# Antibody replacements at a loop-rich face of capsule biosynthesis phosphatase

The binder, an antibody Fv, covers a surface of capsule biosynthesis phosphatase built mostly from loops, with adjoining stretches of helix. Aromatic and proline rings lie there among polar and charged side chains. All structures are computed, and every effect reflects a prediction model's assessment of the interface rather than a measurement.

Target sequence: MKNLVIDLDYTICTPYENEDQVEDPALKYSQAAPIPDVIKKICEYKKNGFHITIHTSRNMRTYNGDVSAIIKNTLPIITEWLERHKVPYDAIVVGKPWCGNDGFYVDDKAIRPSEFRDLSYDQITELLNKEKI

Starting design: VH: QVQLVQSGAEVKKPGASVKVSCKGSGYDIASQLLHWVRQAPGQRLEWIGEILAKLRIIKYNQKFKGRVTLTVDISASTAYMELSSLRSEDTAVYYCARFPSLEGDDIWGQGTLVTVSS VL: DVVMTQSPLSLPVTPGEPASISCRSSQSLLDPFDPITLNWYLQKPGQSPQLLIYGVSNRASGVPDRFSGSGSGTDFTLKISRVEAEDVGVYYCMQTYDWPDTFGQGTKVEIK

Here is the predicted structure of the unmutated complex.
Amino acid sequence: MKNLVIDLDYTICTPYENEDQVEDPALKYSQAAPIPDVIKKICEYKKNGFHITIHTSRNMRTYNGDVSAIIKNTLPIITEWLERHKVPYDAIVVGKPWCGNDGFYVDDKAIRPSEFRDLSYDQITELLNKEKI
Amino acid sequence: QVQLVQSGAEVKKPGASVKVSCKGSGYDIASQLLHWVRQAPGQRLEWIGEILAKLRIIKYNQKFKGRVTLTVDISASTAYMELSSLRSEDTAVYYCARFPSLEGDDIWGQGTLVTVSS
Amino acid sequence: DVVMTQSPLSLPVTPGEPASISCRSSQSLLDPFDPITLNWYLQKPGQSPQLLIYGVSNRASGVPDRFSGSGSGTDFTLKISRVEAEDVGVYYCMQTYDWPDTFGQGTKVEIK
Repeated sequence: MKNLVIDLDYTICTPYENEDQVEDPALKYSQAAPIPDVIKKICEYKKNGFHITIHTSRNMRTYNGDVSAIIKNTLPIITEWLERHKVPYDAIVVGKPWCGNDGFYVDDKAIRPSEFRDLSYDQITELLNKEKI
Repeated sequence: QVQLVQSGAEVKKPGASVKVSCKGSGYDIASQLLHWVRQAPGQRLEWIGEILAKLRIIKYNQKFKGRVTLTVDISASTAYMELSSLRSEDTAVYYCARFPSLEGDDIWGQGTLVTVSS
Repeated sequence: DVVMTQSPLSLPVTPGEPASISCRSSQSLLDPFDPITLNWYLQKPGQSPQLLIYGVSNRASGVPDRFSGSGSGTDFTLKISRVEAEDVGVYYCMQTYDWPDTFGQGTKVEIK
């Protein structure tokens, strides 16, 4: 089975900036703007038999790392947003460690959102094969 | 009721270590970030670090790197902050705290005075 | 490190009058996906800090409505619409936007 594990914030969506103060933080996430070219690519992978997992650090700071609280309060908002914007998914995993504002993730199977958007499956496979050994 | 109760005051000599305990009740202390903060006499509050025991996430203020160790005994519902190589500048009240979240109020321990004098 | 700068550092007040405390951060605390990056505390003499406002403008449980918070980006304000004698102490802003968490210098509020 082929698997795509993909981030949510700044990968599938961007925040919709508005000047209003946030009265209900949950409503702010429901207004996040989709990134159409990334969603299109996710749909292509799903059609080609990929299992799609959304893996996110969303609200890890907001709920002090409490994964149960994130499942209770944040997951319904993520699910509603994904379905409204027609993003296919098979699983959602919360609790991804936040790497900080100056940090980054390192993984031999990782690519950037721009690479995912712009490269074909074969080009991505070739890129990732260069990390083997 | 949710509480954080700290160990009593300590007097130490320079070069020694101190281990302050923080017992949590009324909630699962290991499931949320627990913070340590200190306040020297007449000075601002200073963040020491944080621990999320269930996920094994620990962050230290680099100012204390190498001298501070944060741990949690999950079965005892008790967190510990150990500060080594004590200096007179480490004289302060040390607090454990849970910071606010959208689901729960913040909680602070009562503070532990650590005095370092030669 | 994010530096938090409060003004004034000392604020003598007359009971019944308004008071305002400013807090400025060395960088923007705006996080579109995490609303709890700026909080306000009151520390009364001999006590642990007591949360007043979290996430810029949300009053903590049990805090009177005479306390309000506002601001965005780098500039934040705590207001007390009518100061009461029980409001004396040192007020701190705190950011949790980035590690290490940092506090302002404190503003000592006293009755004139």

H: and L: mark the binder's heavy and light chains, each numbered sequentially; residues without a prefix belong to the target. Each round modifies the template, the best design so far, and is compared with it.

## Round 1: L:Y97->F and L:D98->N

Together, L:Y97->F and L:D98->N in CDR-L3 are predicted to improve binding. Phenylalanine keeps the tyrosine's contacts with R61 and N101. The aspartate sits near the similarly charged D102, whereas asparagine hydrogen-bonds to it, so relief of repulsion is a plausible contributor. Both replacements enter the template.

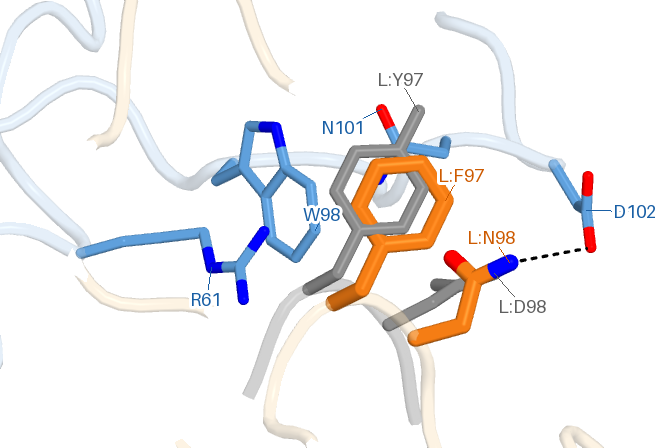
L:Y97->F and L:D98->N, with old side chains gray, new ones orange, and target residues R61, W98, N101 and D102 blue. Here and below, any dashes link polar atoms that lie close in one sampled model; only those that persist from model to model count as bonds in the text.

## Round 2: H:L33->I and L:P32->W

The calculation favors H:L33->I with L:P32->W, and both are carried forward. In CDR-H1, isoleucine meets N64 as leucine does. In CDR-L1, proline touches only P15, while tryptophan also lies against K28, Y29 and A32 and forms a backbone hydrogen bond to K28. The broad indole probably buries more surface.

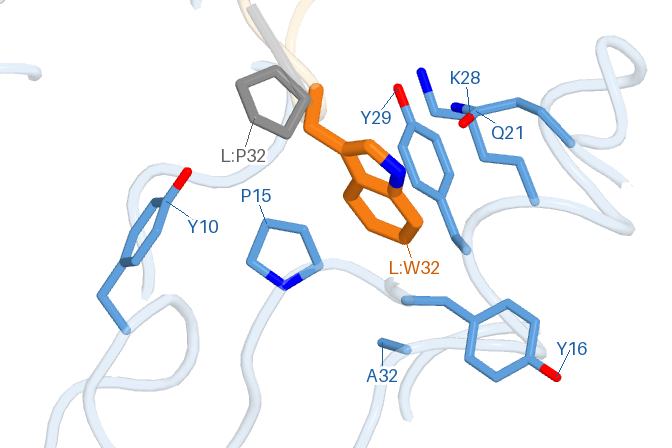
L:P32->W beside P15, K28, Y29 and A32.

## Round 3: L:F97->Y and L:N98->P

With L:F97->Y and L:N98->P, the modelled interaction gets weaker, and the template stands. Tyrosine adds packing against R61 and W98, but proline, which has no hydrogen-bond donor, forfeits the asparagine's bonds to D102 and the N101 backbone.

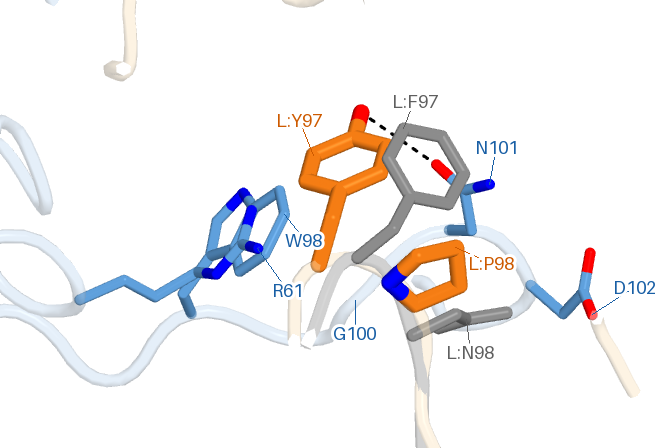
L:F97->Y and L:N98->P near R61, W98, N101 and D102.

## Round 4: H:I33->L and L:W32->Q

Pairing H:I33->L with L:W32->Q is predicted to impair binding greatly, so neither is kept. The heavy-chain contacts with N64 persist. Glutamine hydrogen-bonds to Y10 but gives up packing against K28, Y29 and A32, suggesting that a polar bond compensates poorly for the indole.

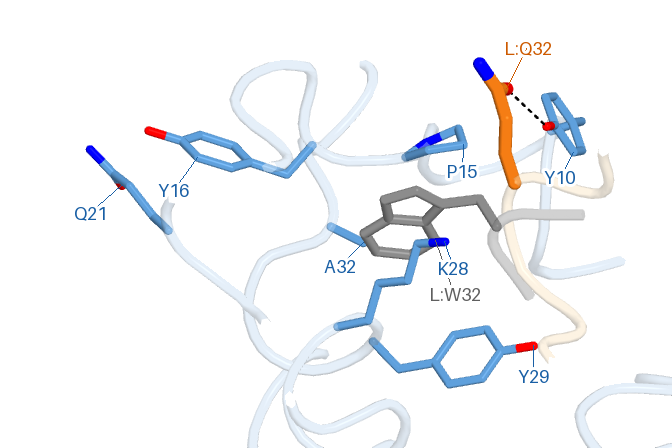
L:W32->Q with Y10, P15, K28, Y29 and A32.

## Round 5: L:L30->Y and L:T37->S

The CDR-L1 replacements L:L30->Y and L:T37->S are predicted to stabilize the complex and join the template. Neither original residue touches the target consistently, and their successors merely graze E17 and R61, respectively.

The effect may be indirect. L:D31 gains a hydrogen bond to Y10, L:W32 gains one to the Y16 backbone, and L:F33 reaches T14, although hydrogen bonds from L:F33 to N59 and L:D34 to T62 disappear.

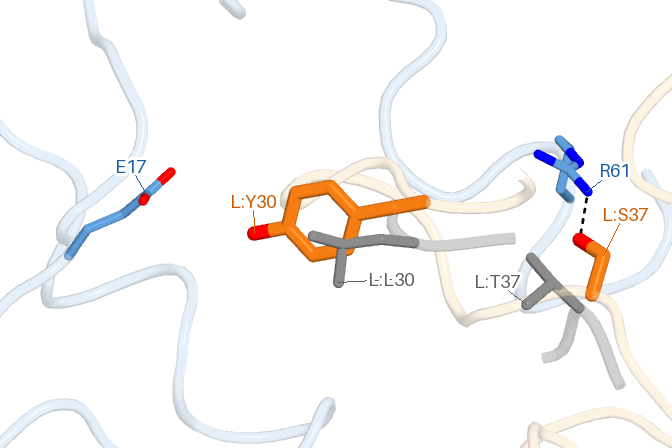
L:L30->Y and L:T37->S with E17 and R61.

## Round 6: H:S31->K and L:W32->R

The variant carrying H:S31->K and L:W32->R is inferior by the score and is set aside. In CDR-H1, lysine rests against D66, which serine only brushes. Arginine forms a salt bridge with E17 but retains only P15 from the tryptophan's broad packing. Complementary charges apparently do not make up the difference.

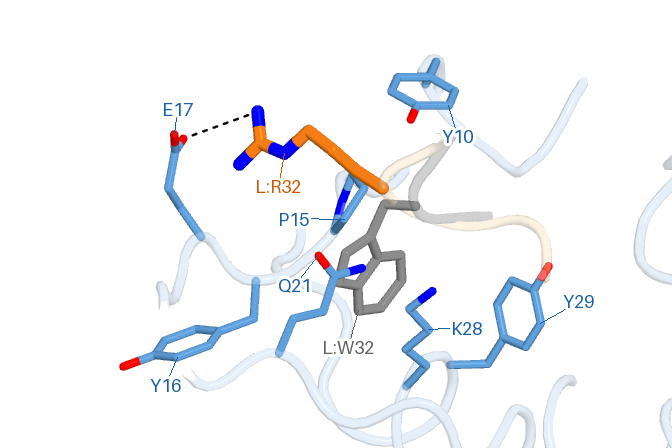
L:W32->R near P15, Y16, E17 and Y29.

## Round 7: L:W32->P and L:W99->Y

L:W32->P with L:W99->Y is strongly disfavored by the calculation, leaving the template unchanged. Proline shrinks the footprint of L:32 to P15 and lacks the indole's hydrogen-bond donor. Tyrosine in CDR-L3 still meets W98, but neighboring L:N98 loses its bond to D102.

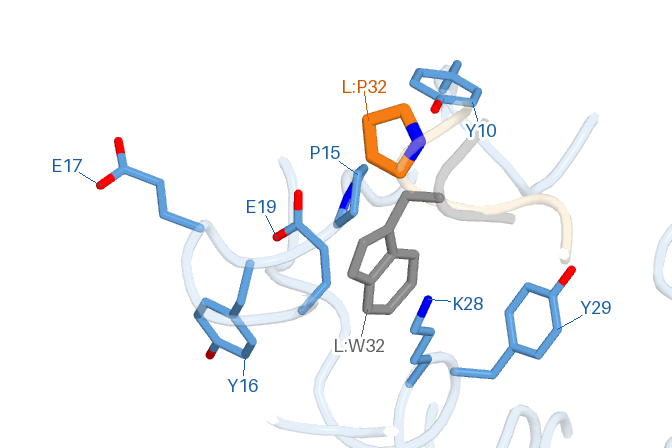
L:W32->P alongside P15, Y16, K28 and Y29.

## Round 8: L:W32->Y and L:W99->Y

Combining L:W32->Y with L:W99->Y is predicted to destabilize the complex, and both tryptophans stay. At L:32, tyrosine covers P15 and K28 but no longer Y16, E17, Y29 or A32; at L:99, contact with W98 survives. The penalty is smaller than in round 7, which differs only at L:32, so tyrosine appears to substitute better there than proline.

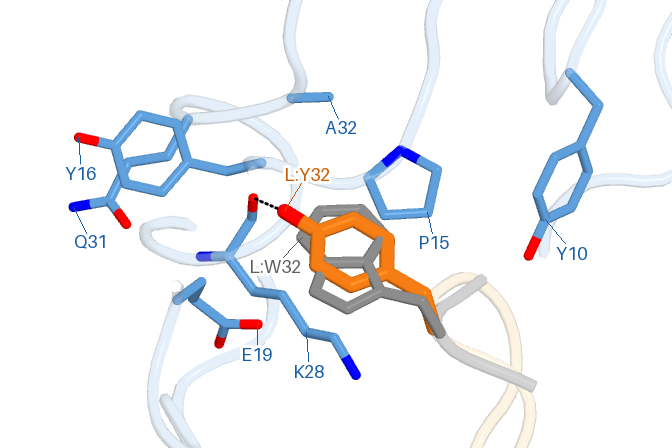
L:W32->Y beside P15, Y16, K28 and A32.

## Round 9: H:L52->Q and H:L102->I

H:L52->Q and H:L102->I weaken the modelled interaction and are dropped. In CDR-H2, glutamine keeps contact with G65 and adds a bond to its backbone. In CDR-H3, isoleucine preserves the contacts with P25, T62 and Y63. The replaced residues' contacts do not explain the result, though nearby H:E103 loses its salt bridge with K72.

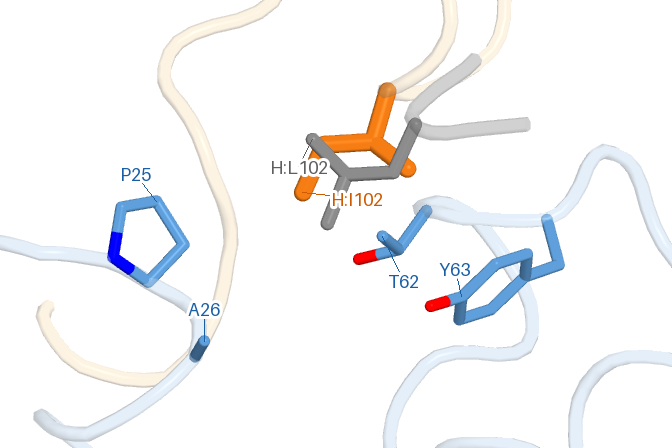
H:L102->I with P25, A26, T62 and Y63.

## Round 10: H:L102->T and L:N98->Q

A design with H:L102->T and L:N98->Q is far inferior by the score, so the template holds. Threonine, smaller and more polar than leucine, loses P25, Y63 and the backbone bond to T62, while its neighbors also withdraw from Y63. Glutamine offers the same amide as asparagine yet misses the bonds to N101 and D102, perhaps because it is too long.

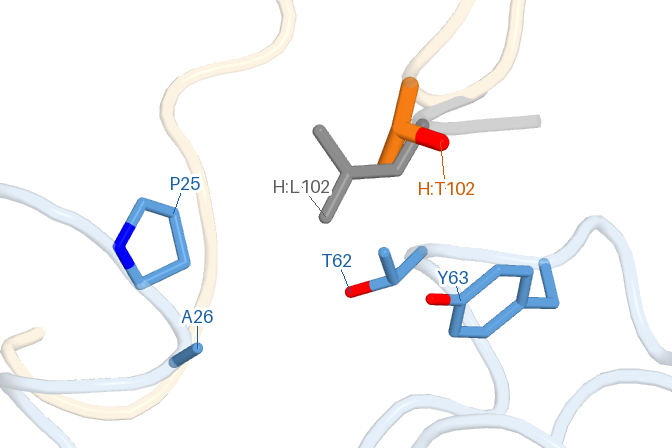
H:L102->T near P25, T62 and Y63.

## Round 11: L:F97->Y and L:N98->D

Restoring the starting residues through L:F97->Y and L:N98->D is predicted to impair binding, and the reversal is discarded. Tyrosine gains contact with R61, but aspartate trades the amide's hydrogen bonds for a negative charge beside D102, consistent with the repulsion inferred in round 1.

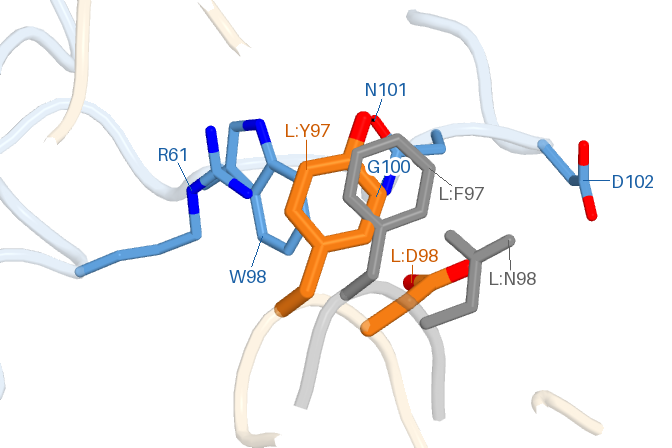
L:F97->Y and L:N98->D alongside R61, N101 and D102.

## Round 12: H:L52->N and L:W32->P

The modelled interaction gets much weaker with H:L52->N and L:W32->P, and neither is retained. Asparagine scarcely reaches G65, against which leucine packs. Proline keeps P15 and a backbone bond to K28 but surrenders the tryptophan's other contacts. Both losses may contribute.

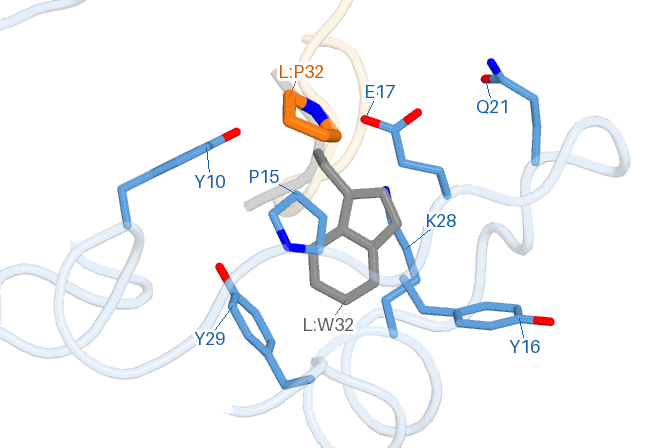
L:W32->P with P15, Y16, Q21 and K28.

## Round 13: H:I33->Y and L:F97->Y

The calculation disfavors H:I33->Y with L:F97->Y, so the template remains. Both tyrosines preserve the earlier contacts; H:Y33 adds packing against G65, and L:Y97 a backbone bond to R61. These gains leave the decline unexplained.

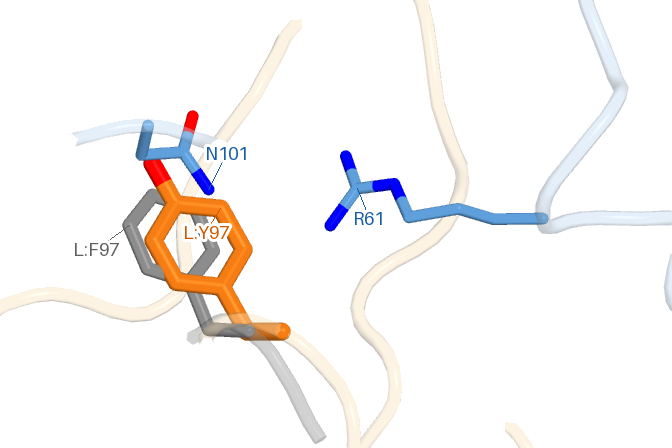
L:F97->Y beside R61 and N101.

## Round 14: L:Y30->H and L:N98->T

L:Y30->H and L:N98->T are predicted to destabilize the complex substantially and are not adopted. Histidine loses the tyrosine's glancing contact with E17. Threonine only skims N101 and D102, its hydroxyl apparently unable to stand in for the amide. Hydrogen bonds from CDR-L1 to Y10 and Q21 also vanish.

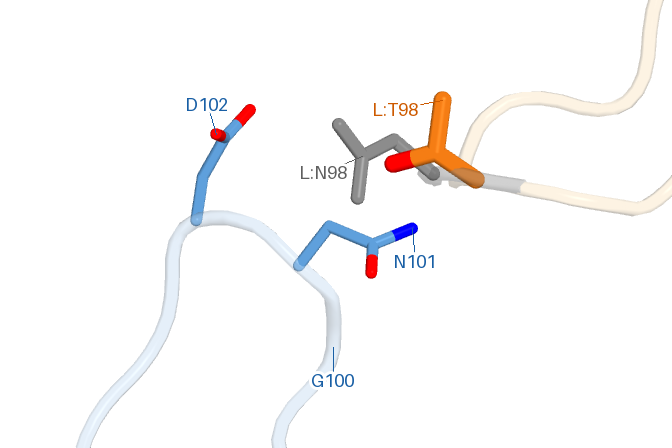
L:N98->T near G100, N101 and D102.

## Round 15: L:W32->Q and L:W99->L

Introducing L:W32->Q and L:W99->L is predicted to impair binding severely, and the template is kept. Glutamine again bonds to Y10 while abandoning most of the indole's packing. Leucine has no lasting contact with W98, which both tryptophan and tyrosine reach, suggesting that an aromatic ring suits this position.

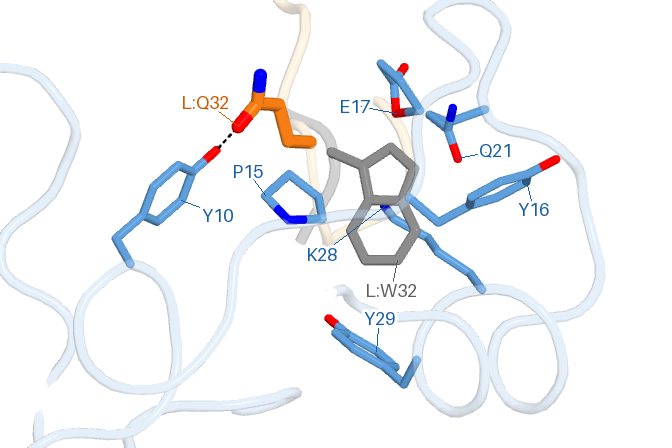
L:W32->Q alongside Y10, P15, K28 and Y29.

## Round 16: H:S101->Y and H:L102->V

The CDR-H3 pair H:S101->Y and H:L102->V is heavily disfavored by the calculation and is left out. Tyrosine extends the serine's contact with Y63 to T62 and N64. The shorter valine, however, loses P25 and T62, including the backbone bond, and the salt bridge from H:E103 to K72 breaks.

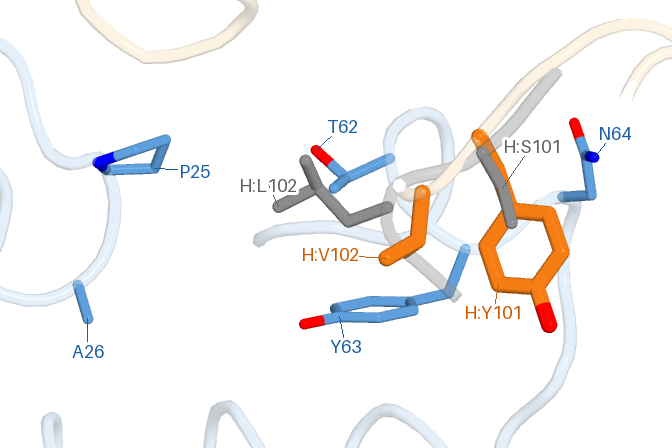
H:S101->Y and H:L102->V with P25, T62, Y63 and N64.

## The design with H:L33->I, L:L30->Y, L:P32->W, L:T37->S, L:Y97->F and L:D98->N

The template from round 5 is the best overall and is far superior to the starting design by the score. Its interface is predicted with moderate confidence.

Final design: VH: QVQLVQSGAEVKKPGASVKVSCKGSGYDIASQILHWVRQAPGQRLEWIGEILAKLRIIKYNQKFKGRVTLTVDISASTAYMELSSLRSEDTAVYYCARFPSLEGDDIWGQGTLVTVSS VL: DVVMTQSPLSLPVTPGEPASISCRSSQSLYDWFDPISLNWYLQKPGQSPQLLIYGVSNRASGVPDRFSGSGSGTDFTLKISRVEAEDVGVYYCMQTFNWPDTFGQGTKVEIK

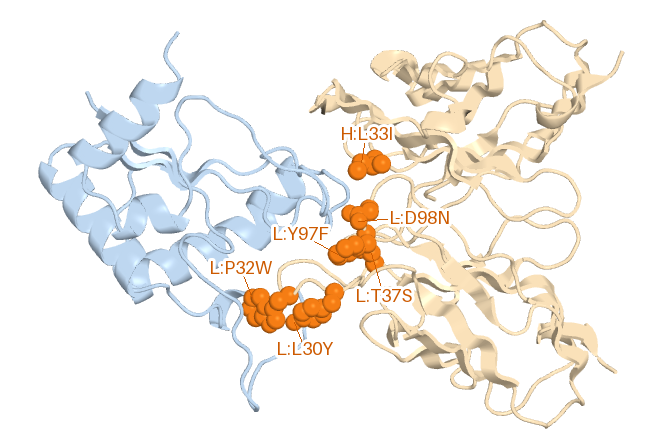
The whole final complex, with the target pale blue, the binder pale orange, and side chains that differ from the start as orange spheres.

Because the replacements come in pairs, most preferences at single positions are inferences. The predictions most consistently favor tryptophan at L:32, spanning P15 to E17 and K28, Y29 and A32. In CDR-L3, they favor asparagine at L:98 as a short, neutral hydrogen-bond partner for N101 and D102, flanked by phenylalanine at L:97 and tryptophan at L:99. On the heavy chain, they favor leucine both at H:102, against P25, T62 and Y63, and at H:52, against G65.

Other contacts come from residues that are never varied. L:F33 packs broadly around Y10, P15 and Y29, while the acidic L:D34 and H:E103 pair with R61 and K72. H:Q32 and the H:F99 backbone hydrogen-bond to N64.

The predictions argue against a smaller or nonaromatic residue at L:32, a negative charge or lost hydrogen bonds beside D102, and beta-branched side chains at H:102. Even conservative changes at these positions appear only in disfavored pairs, so the preferred side chains seem to need the proper reach and shape as well as suitable chemistry.